Variants of a minibinder against toxin HicA

Target, toxin HicA: MPKLPVVSAKQLIKILKDLEFVETRQKGSHKFFKHADGRVTSVPFHSGDLGKGLLRKILNQIKISPEELRKLIEK

Starting binder: SQQNLEGFYDFLSDGDPDPLKSVNSMINLFRDMIRDIENGDNDSADTKAMGPEAYKRDLEEIYSYLLEVRELIKKRLAQQ

The predicted pose of the binder on its target:
């Protein structure tokens, strides 16, 4: 039941890069990211806050818990 | 174009032990986003900036493109 933090697309992209995901492709409104271990996700690149549903889906794909995300935001 | 499709294939398959799983994960993500918009359950900045109809069309285009990438992955795996 940990709260899902509010993050912008820009913040999440920075976090993905800090976690060593590489931005490789853009299609439509989304930028695509891949990690060397095979994890993939995509992030809309508008500057506003991500919807909580989408953020949860992204976190599931990159295998980061809400608690881990909160720590990465606070660093 | 075929070159754009090859680029997404390369993005999803390079160094990936299970590229079908990876592309299916992306397909499922986009299907879920489209379903959320259809249900009125969308609170993202992209929905506010584009409107739900235009954003949904953008997501549907990406979804269709990912289906083509999946077919390319299947063909390449069948050739191995």
């Amino acid at each position: 039941m940990p709260k899902l933090p509010v993050v912008s697309a820009k913040q999440l992209i920075k976090i993905l890069k800090d976690l060593e995901f590489v931005e490789t492709r853009q299609k439509g409104s989304h930028k695509f990211f891949k990690h060397a271990d095979g994890r993939v996700t995509s992030v809309p690149f508008h500057s506003g806050d991500l919807g909580k549903g989408l953020l949860r889906k992204i976190l599931n794909q990159i295998k980061i818990s809400p608690e881990e995300l909160r720590k990465l935001i606070e660093k | 174009s075929q070159q754009n499709l090859e680029g997404f294939y390369d993005f999803l398959s390079d160094g990936d032990p299970d590229p079908l799983k990876s592309v299916n994960s992306m397909i499922n993500l986009f299907r879920d986003m489209i379903r959320d918009i259809e249900n009125g359950d969308n609170d993202s900045a992209d929905t506010k900036a584009m409107g739900p109809e235009a954003y949904k069309r953008d997501l549907e285009e990406i979804y269709s493109y990912l289906l083509e990438v999946r077919e390319l992955i299947k063909k390449r795996l069948a050739q191995q």

All structures and effects were predicted by computer, with nothing measured in the laboratory.

(1) Mutant I62V, assessed against the target, showed essentially no change in predicted affinity. In binder helix 4, I62 had rested against target K27 and H30, whereas valine met K27 and F32. The smaller branched side chain apparently found comparable packing, and the starting design was retained.

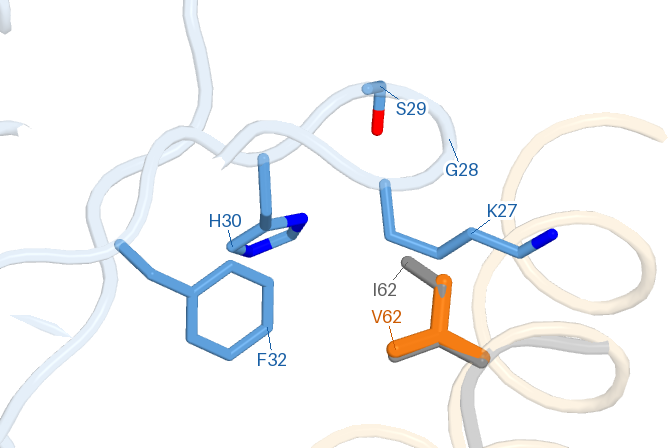
I62V beside target K27, H30 and F32, with the old side chain in gray, the new one in orange and target residues in blue. Here and below, any dashes link polar atoms that lie close in one sampled model; some don't hold up in repeat predictions, and the text doesn't count them.

(2) Following F11H and L29I, predicted binding to the target was reduced. F11 in binder helix 1 had covered target T24, R25, F32 and K34, while L29 in helix 2 had lain against target K57 and Q61. The mutant could not be placed reliably on the target, so its contacts were unknown. A more polar ring at 11 or altered branching at 29 might each have disturbed packing. Neither replacement was kept.

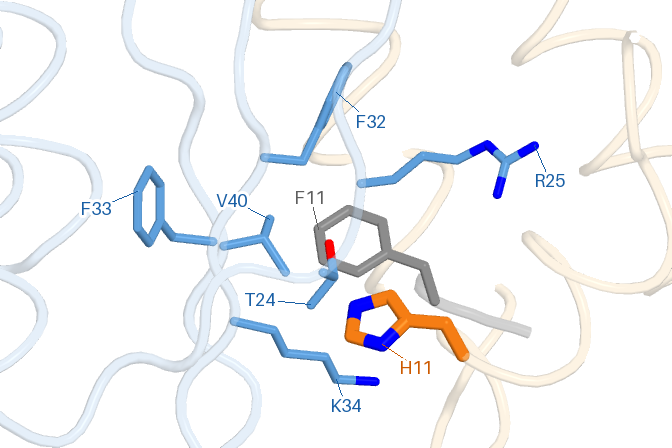
F11H with target T24, R25, F32 and K34.

(3) D14T with D58G was predicted to be about equivalent to the best design so far and was not adopted. Binder loop residue D14 had made a backbone hydrogen bond with target K34, and D58 in helix 4 had touched target G28 and hydrogen-bonded to S29. Neither new residue held a stable contact, suggesting that these aspartates had contributed little on balance.

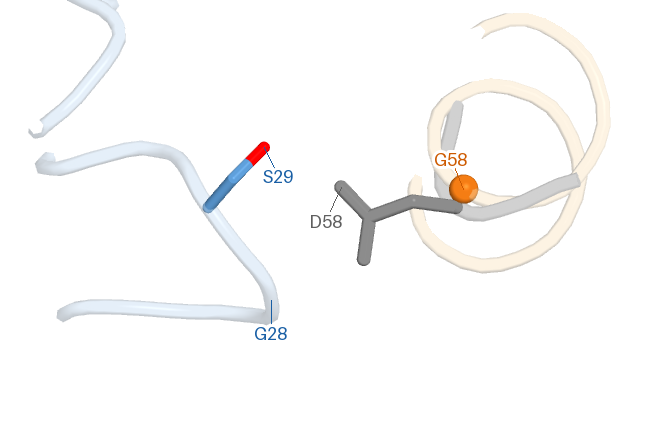
D58G near target G28 and S29.

(4) The predicted outcome of D43S for engagement of the target was no appreciable change. This binder loop aspartate had only grazed target G51 and K52, and serine made no lasting contact. The position appeared peripheral, and the starting design stayed in place.

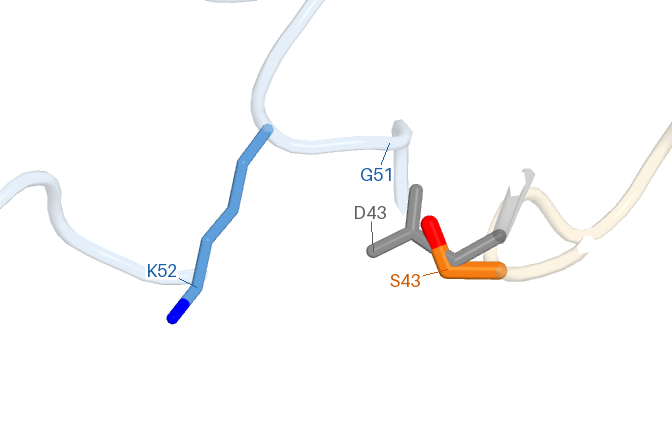
D43S near target G51 and K52.

(5) The mutant carrying D46A and D58E showed a large gain in predicted affinity. In binder helix 3, D46 had touched target P44 and hydrogen-bonded to target H46; alanine simply packed against that histidine. Binder E58 preserved the hydrogen bonds to target S29 and extended its packing from G28 to S29, while binder L59 gained contact with target H30. Alanine may have avoided the cost of partly burying a charge, and glutamate may have reached the target loop more comfortably, but their contributions were not separated. Both were carried forward.

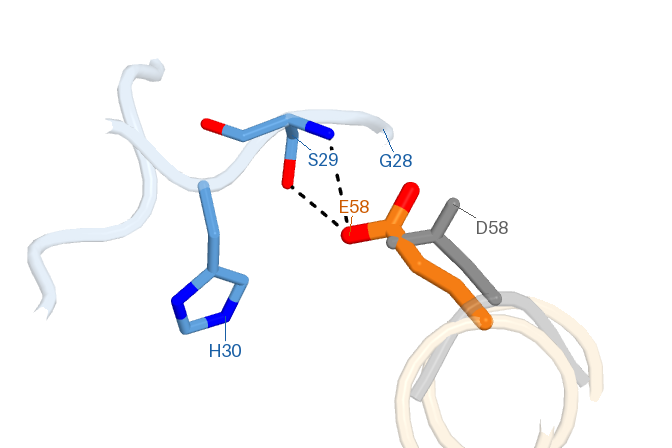
D58E with target G28, S29 and H30.

(6) Following L29N and A46I, predicted binding was greatly reduced, and both were discarded. Binder L29 had spanned target S42, K57 and Q61, but asparagine reached only Q61, albeit with a hydrogen bond. Binder I46 touched target P44 as well as H46. Elsewhere, despite some new contacts, binder S25 lost its backbone hydrogen bond with target Q61, and binder M50 left target H46. Lost nonpolar surface at 29, crowding at 46, or both could have been responsible.

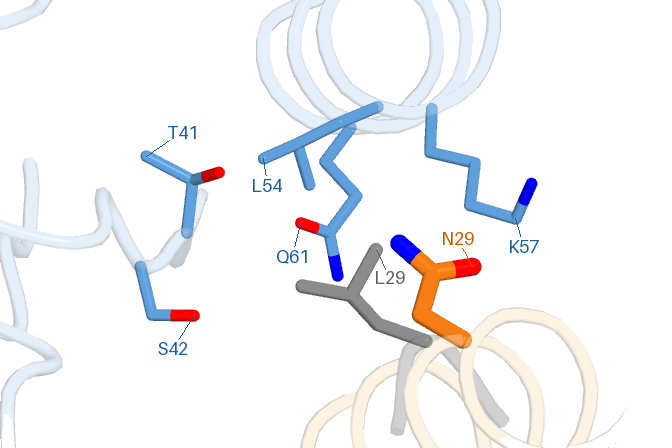
L29N among target S42, K57 and Q61.

(7) A49L was predicted to bind more weakly than the best design so far and was set aside. Both alanine and leucine at this site in binder helix 3 lay against target H46, and the only contact lost was a distant one between binder S22 and target V40. The local contacts did not explain the result, although the added bulk may have shifted the binder.

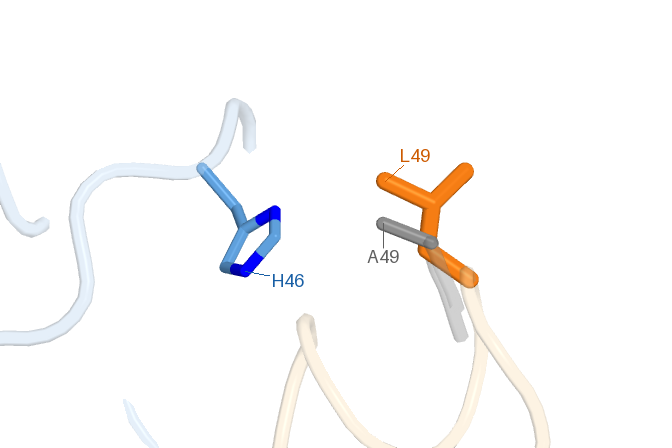
A49L beside target H46.

(8) The predicted outcome of A45L for target engagement was a loss. A45 in binder helix 3 had sat against target G48 and formed a backbone-to-backbone hydrogen bond with target D49. Leucine touched both residues but lacked that bond, plausibly because its size held the main chains apart. Alanine was retained.

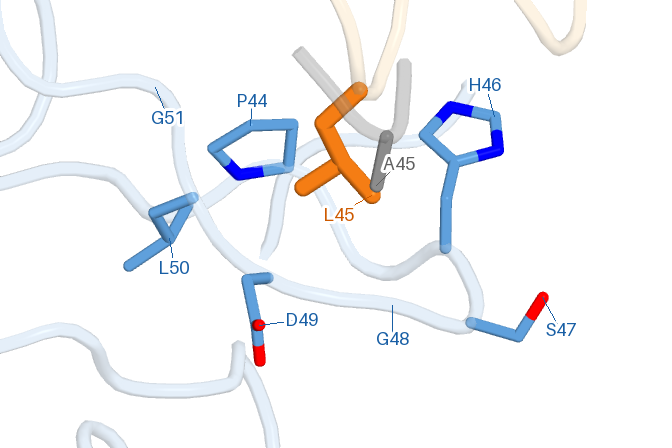
A45L along the target segment from P44 to G51.

(9) The mutant combining S25D and D36E, both in binder helix 2, showed a large loss in predicted affinity and was dropped. Aspartate at 25 kept the backbone hydrogen bond with target Q61 but lost the one made by the serine side chain. Glutamate at 36 lay against target G53 and no longer formed the salt bridge with target K57. Either loss could have mattered; preserving the charge at 36 had not preserved the pairing.

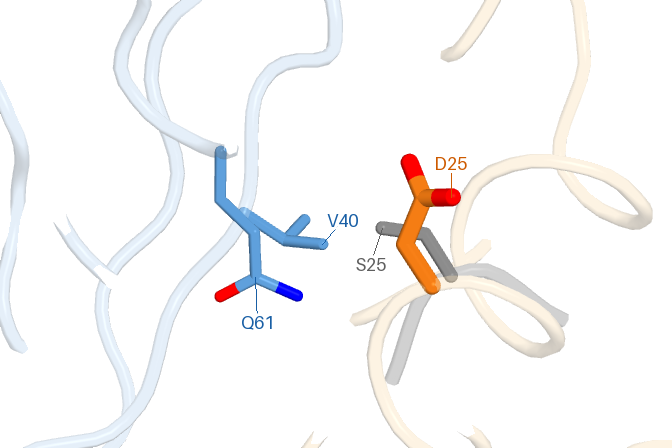
S25D with target V40 and Q61.

(10) Following L29N and F30H, modelled binding was sharply reduced. These neighbors in binder helix 2 had covered adjoining surfaces, L29 on target S42, K57 and Q61, and F30 on target H30, F32 and S42. No dependable arrangement of the mutant complex emerged. Making both side chains more polar probably undermined a central hydrophobic patch, and neither replacement was kept.

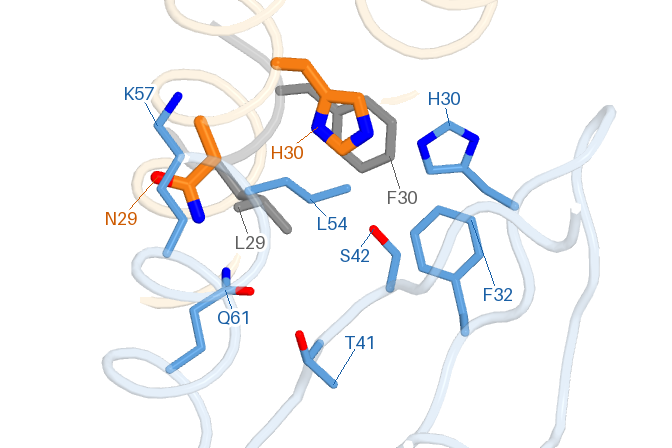
L29N and F30H facing target H30, F32, S42, K57 and Q61.

(11) D32G with Y65F was predicted to bind more strongly than the best design so far, and both were carried forward. D32 in binder helix 2 had leaned on target K57, which glycine scarcely reached. In helix 4, F65 packed against target K27 just as tyrosine had. The contacts offered no clear explanation, though a ring without a hydroxyl might have better suited the aliphatic stem of the lysine.

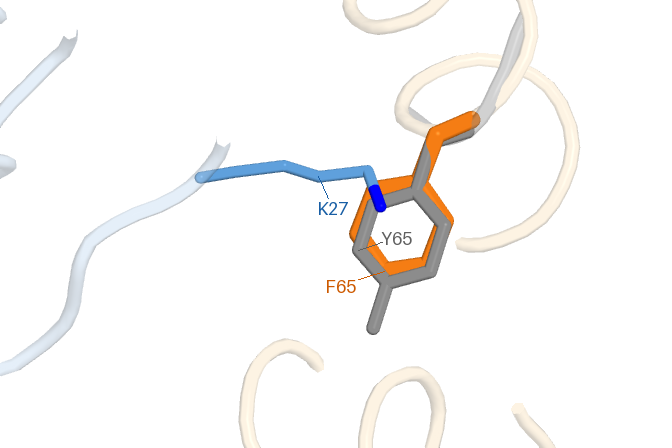
Y65F beside target K27.

(12) The predicted outcome of L12F for target engagement was an improvement. Phenylalanine in binder helix 1 maintained the backbone hydrogen bond with target K34 and added packing against target V40. Binder F11 also gained V40 while losing target T24. Fuller coverage of this nonpolar strand residue by adjacent aromatic rings was a likely reason, and L12F joined the best design so far.

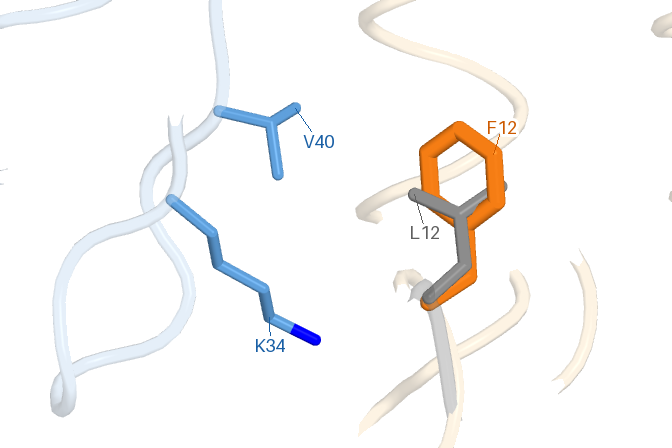
L12F with target K34 and V40.

(13) Mutant G7E showed essentially no change in predicted affinity and was not retained. Glutamate in binder helix 1 kept glycine's backbone hydrogen bond with target R25 and also packed against it, while binder N4 gained a hydrogen bond to target K27. No salt bridge with the arginine appeared, and the added contacts may only have replaced interactions with water.

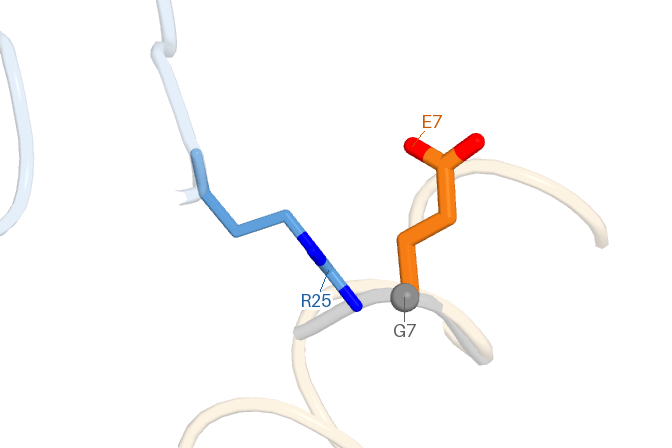
G7E beside target R25.

(14) Following the reversion G32D, predicted binding was effectively unaltered, so glycine stayed. Aspartate restored the fuller contact with target K57, and binder A45 gained packing against target D49. This indifference at position 32 suggested that Y65F had supplied the gain in mutant 11, although the reversion was made with L12F also present.

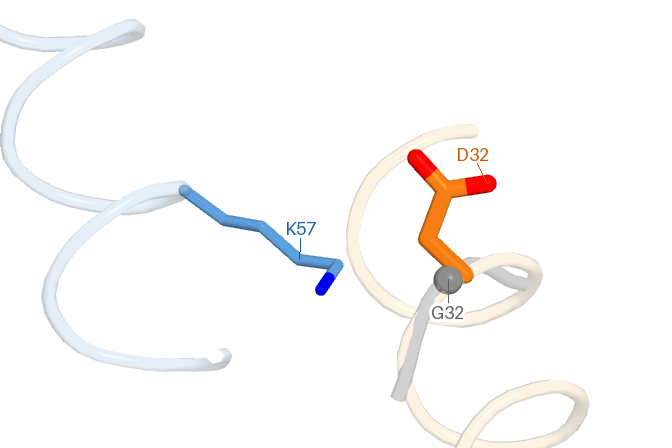
G32D beside target K57.

(15) L59F was computed to be about equivalent to the best design so far and was not adopted. Either side chain in binder helix 4 rested on target H30. Contacts shifted elsewhere: binder F8 and M33 gained target Q26 and K57, respectively, while binder S22 lost target G38 and V40. Such gains and losses may have cancelled.

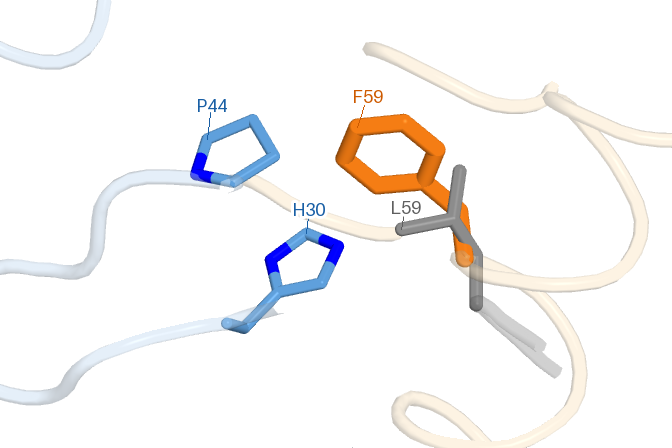
L59F with target H30 and P44.

(16) The predicted outcome of L29S with A45L was a large loss of engagement, and both were rejected. Binder S29 lost leucine's contact with target S42 and only brushed K57 and Q61. Binder L45 lay against target S47 and G48, again without the backbone bond to D49, and binder A49 lost target H46. Since A45L alone had cost less in an earlier background, the small polar residue at 29 probably added to the damage.

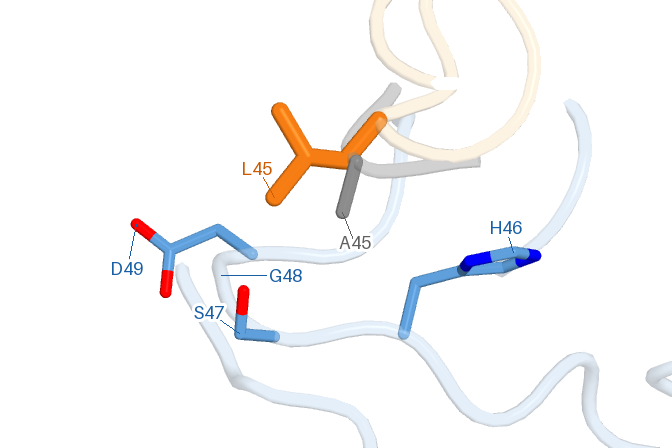
A45L with target H46, S47, G48 and D49.

(17) The mutant bearing D16H and F30G showed a loss in predicted affinity and was not kept. Binder loop residue D16 had formed a salt bridge with target K34, whereas histidine turned to target G38 and hydrogen-bonded to its backbone. Glycine at binder position 30 gave up the ring's contacts with target H30, F32 and S42. The missing charge pair and the vacated hydrophobic space were both plausible causes.

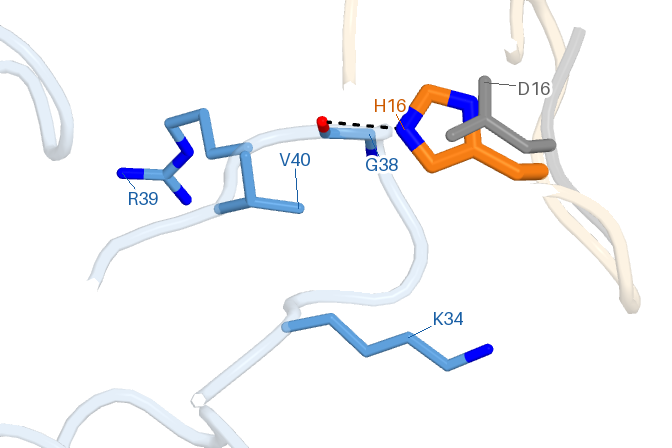
D16H near target K34, G38, R39 and V40.

The best design overall was mutant 12, which carried L12F, D32G, D46A, D58E and Y65F. It had a confidently modelled interface and was predicted to bind far better than the starting binder.

Final sequence: SQQNLEGFYDFFSDGDPDPLKSVNSMINLFRGMIRDIENGDNDSAATKAMGPEAYKRELEEIYSFLLEVRELIKKRLAQQ

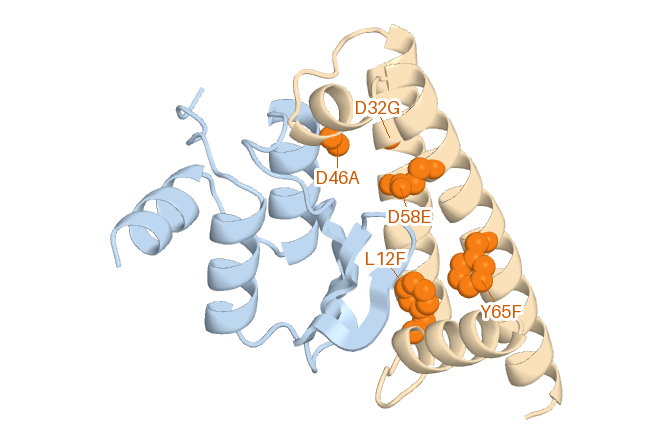
The whole final complex, with the target in pale blue, the binder in pale orange and side chains that differ from the start as orange spheres.

Overall, the predictions favored a broad hydrophobic binder face. F8, F11 and F12 covered the target strands around R25, F32 and V40, with phenylalanine preferred to leucine at 12. Binder M26, L29, F30 and M33 continued this surface across target H30 and S42 to the helix bearing L54, K57 and Q61. Against target K27, phenylalanine appeared preferable to tyrosine at binder position 65, while positions 59 and 62 each tolerated another nonpolar residue. Beside the target loop from H46 to D49, the favored design had alanines at 45, 46 and 49.

Polar contacts surrounded this face: binder D16 and D36 paired with target K34 and K57, and binder S25 and E58 hydrogen-bonded to target Q61 and S29, respectively. Support for these side chains, as for binder F11, L29, F30 and A46, came only from paired replacements. The predictions disfavored leucine at 45 or 49, as well as combinations that made 11, 29 or 30 smaller and less hydrophobic or that broke either salt bridge. Extra acidic contacts at binder positions 7 and 32 brought no predicted benefit.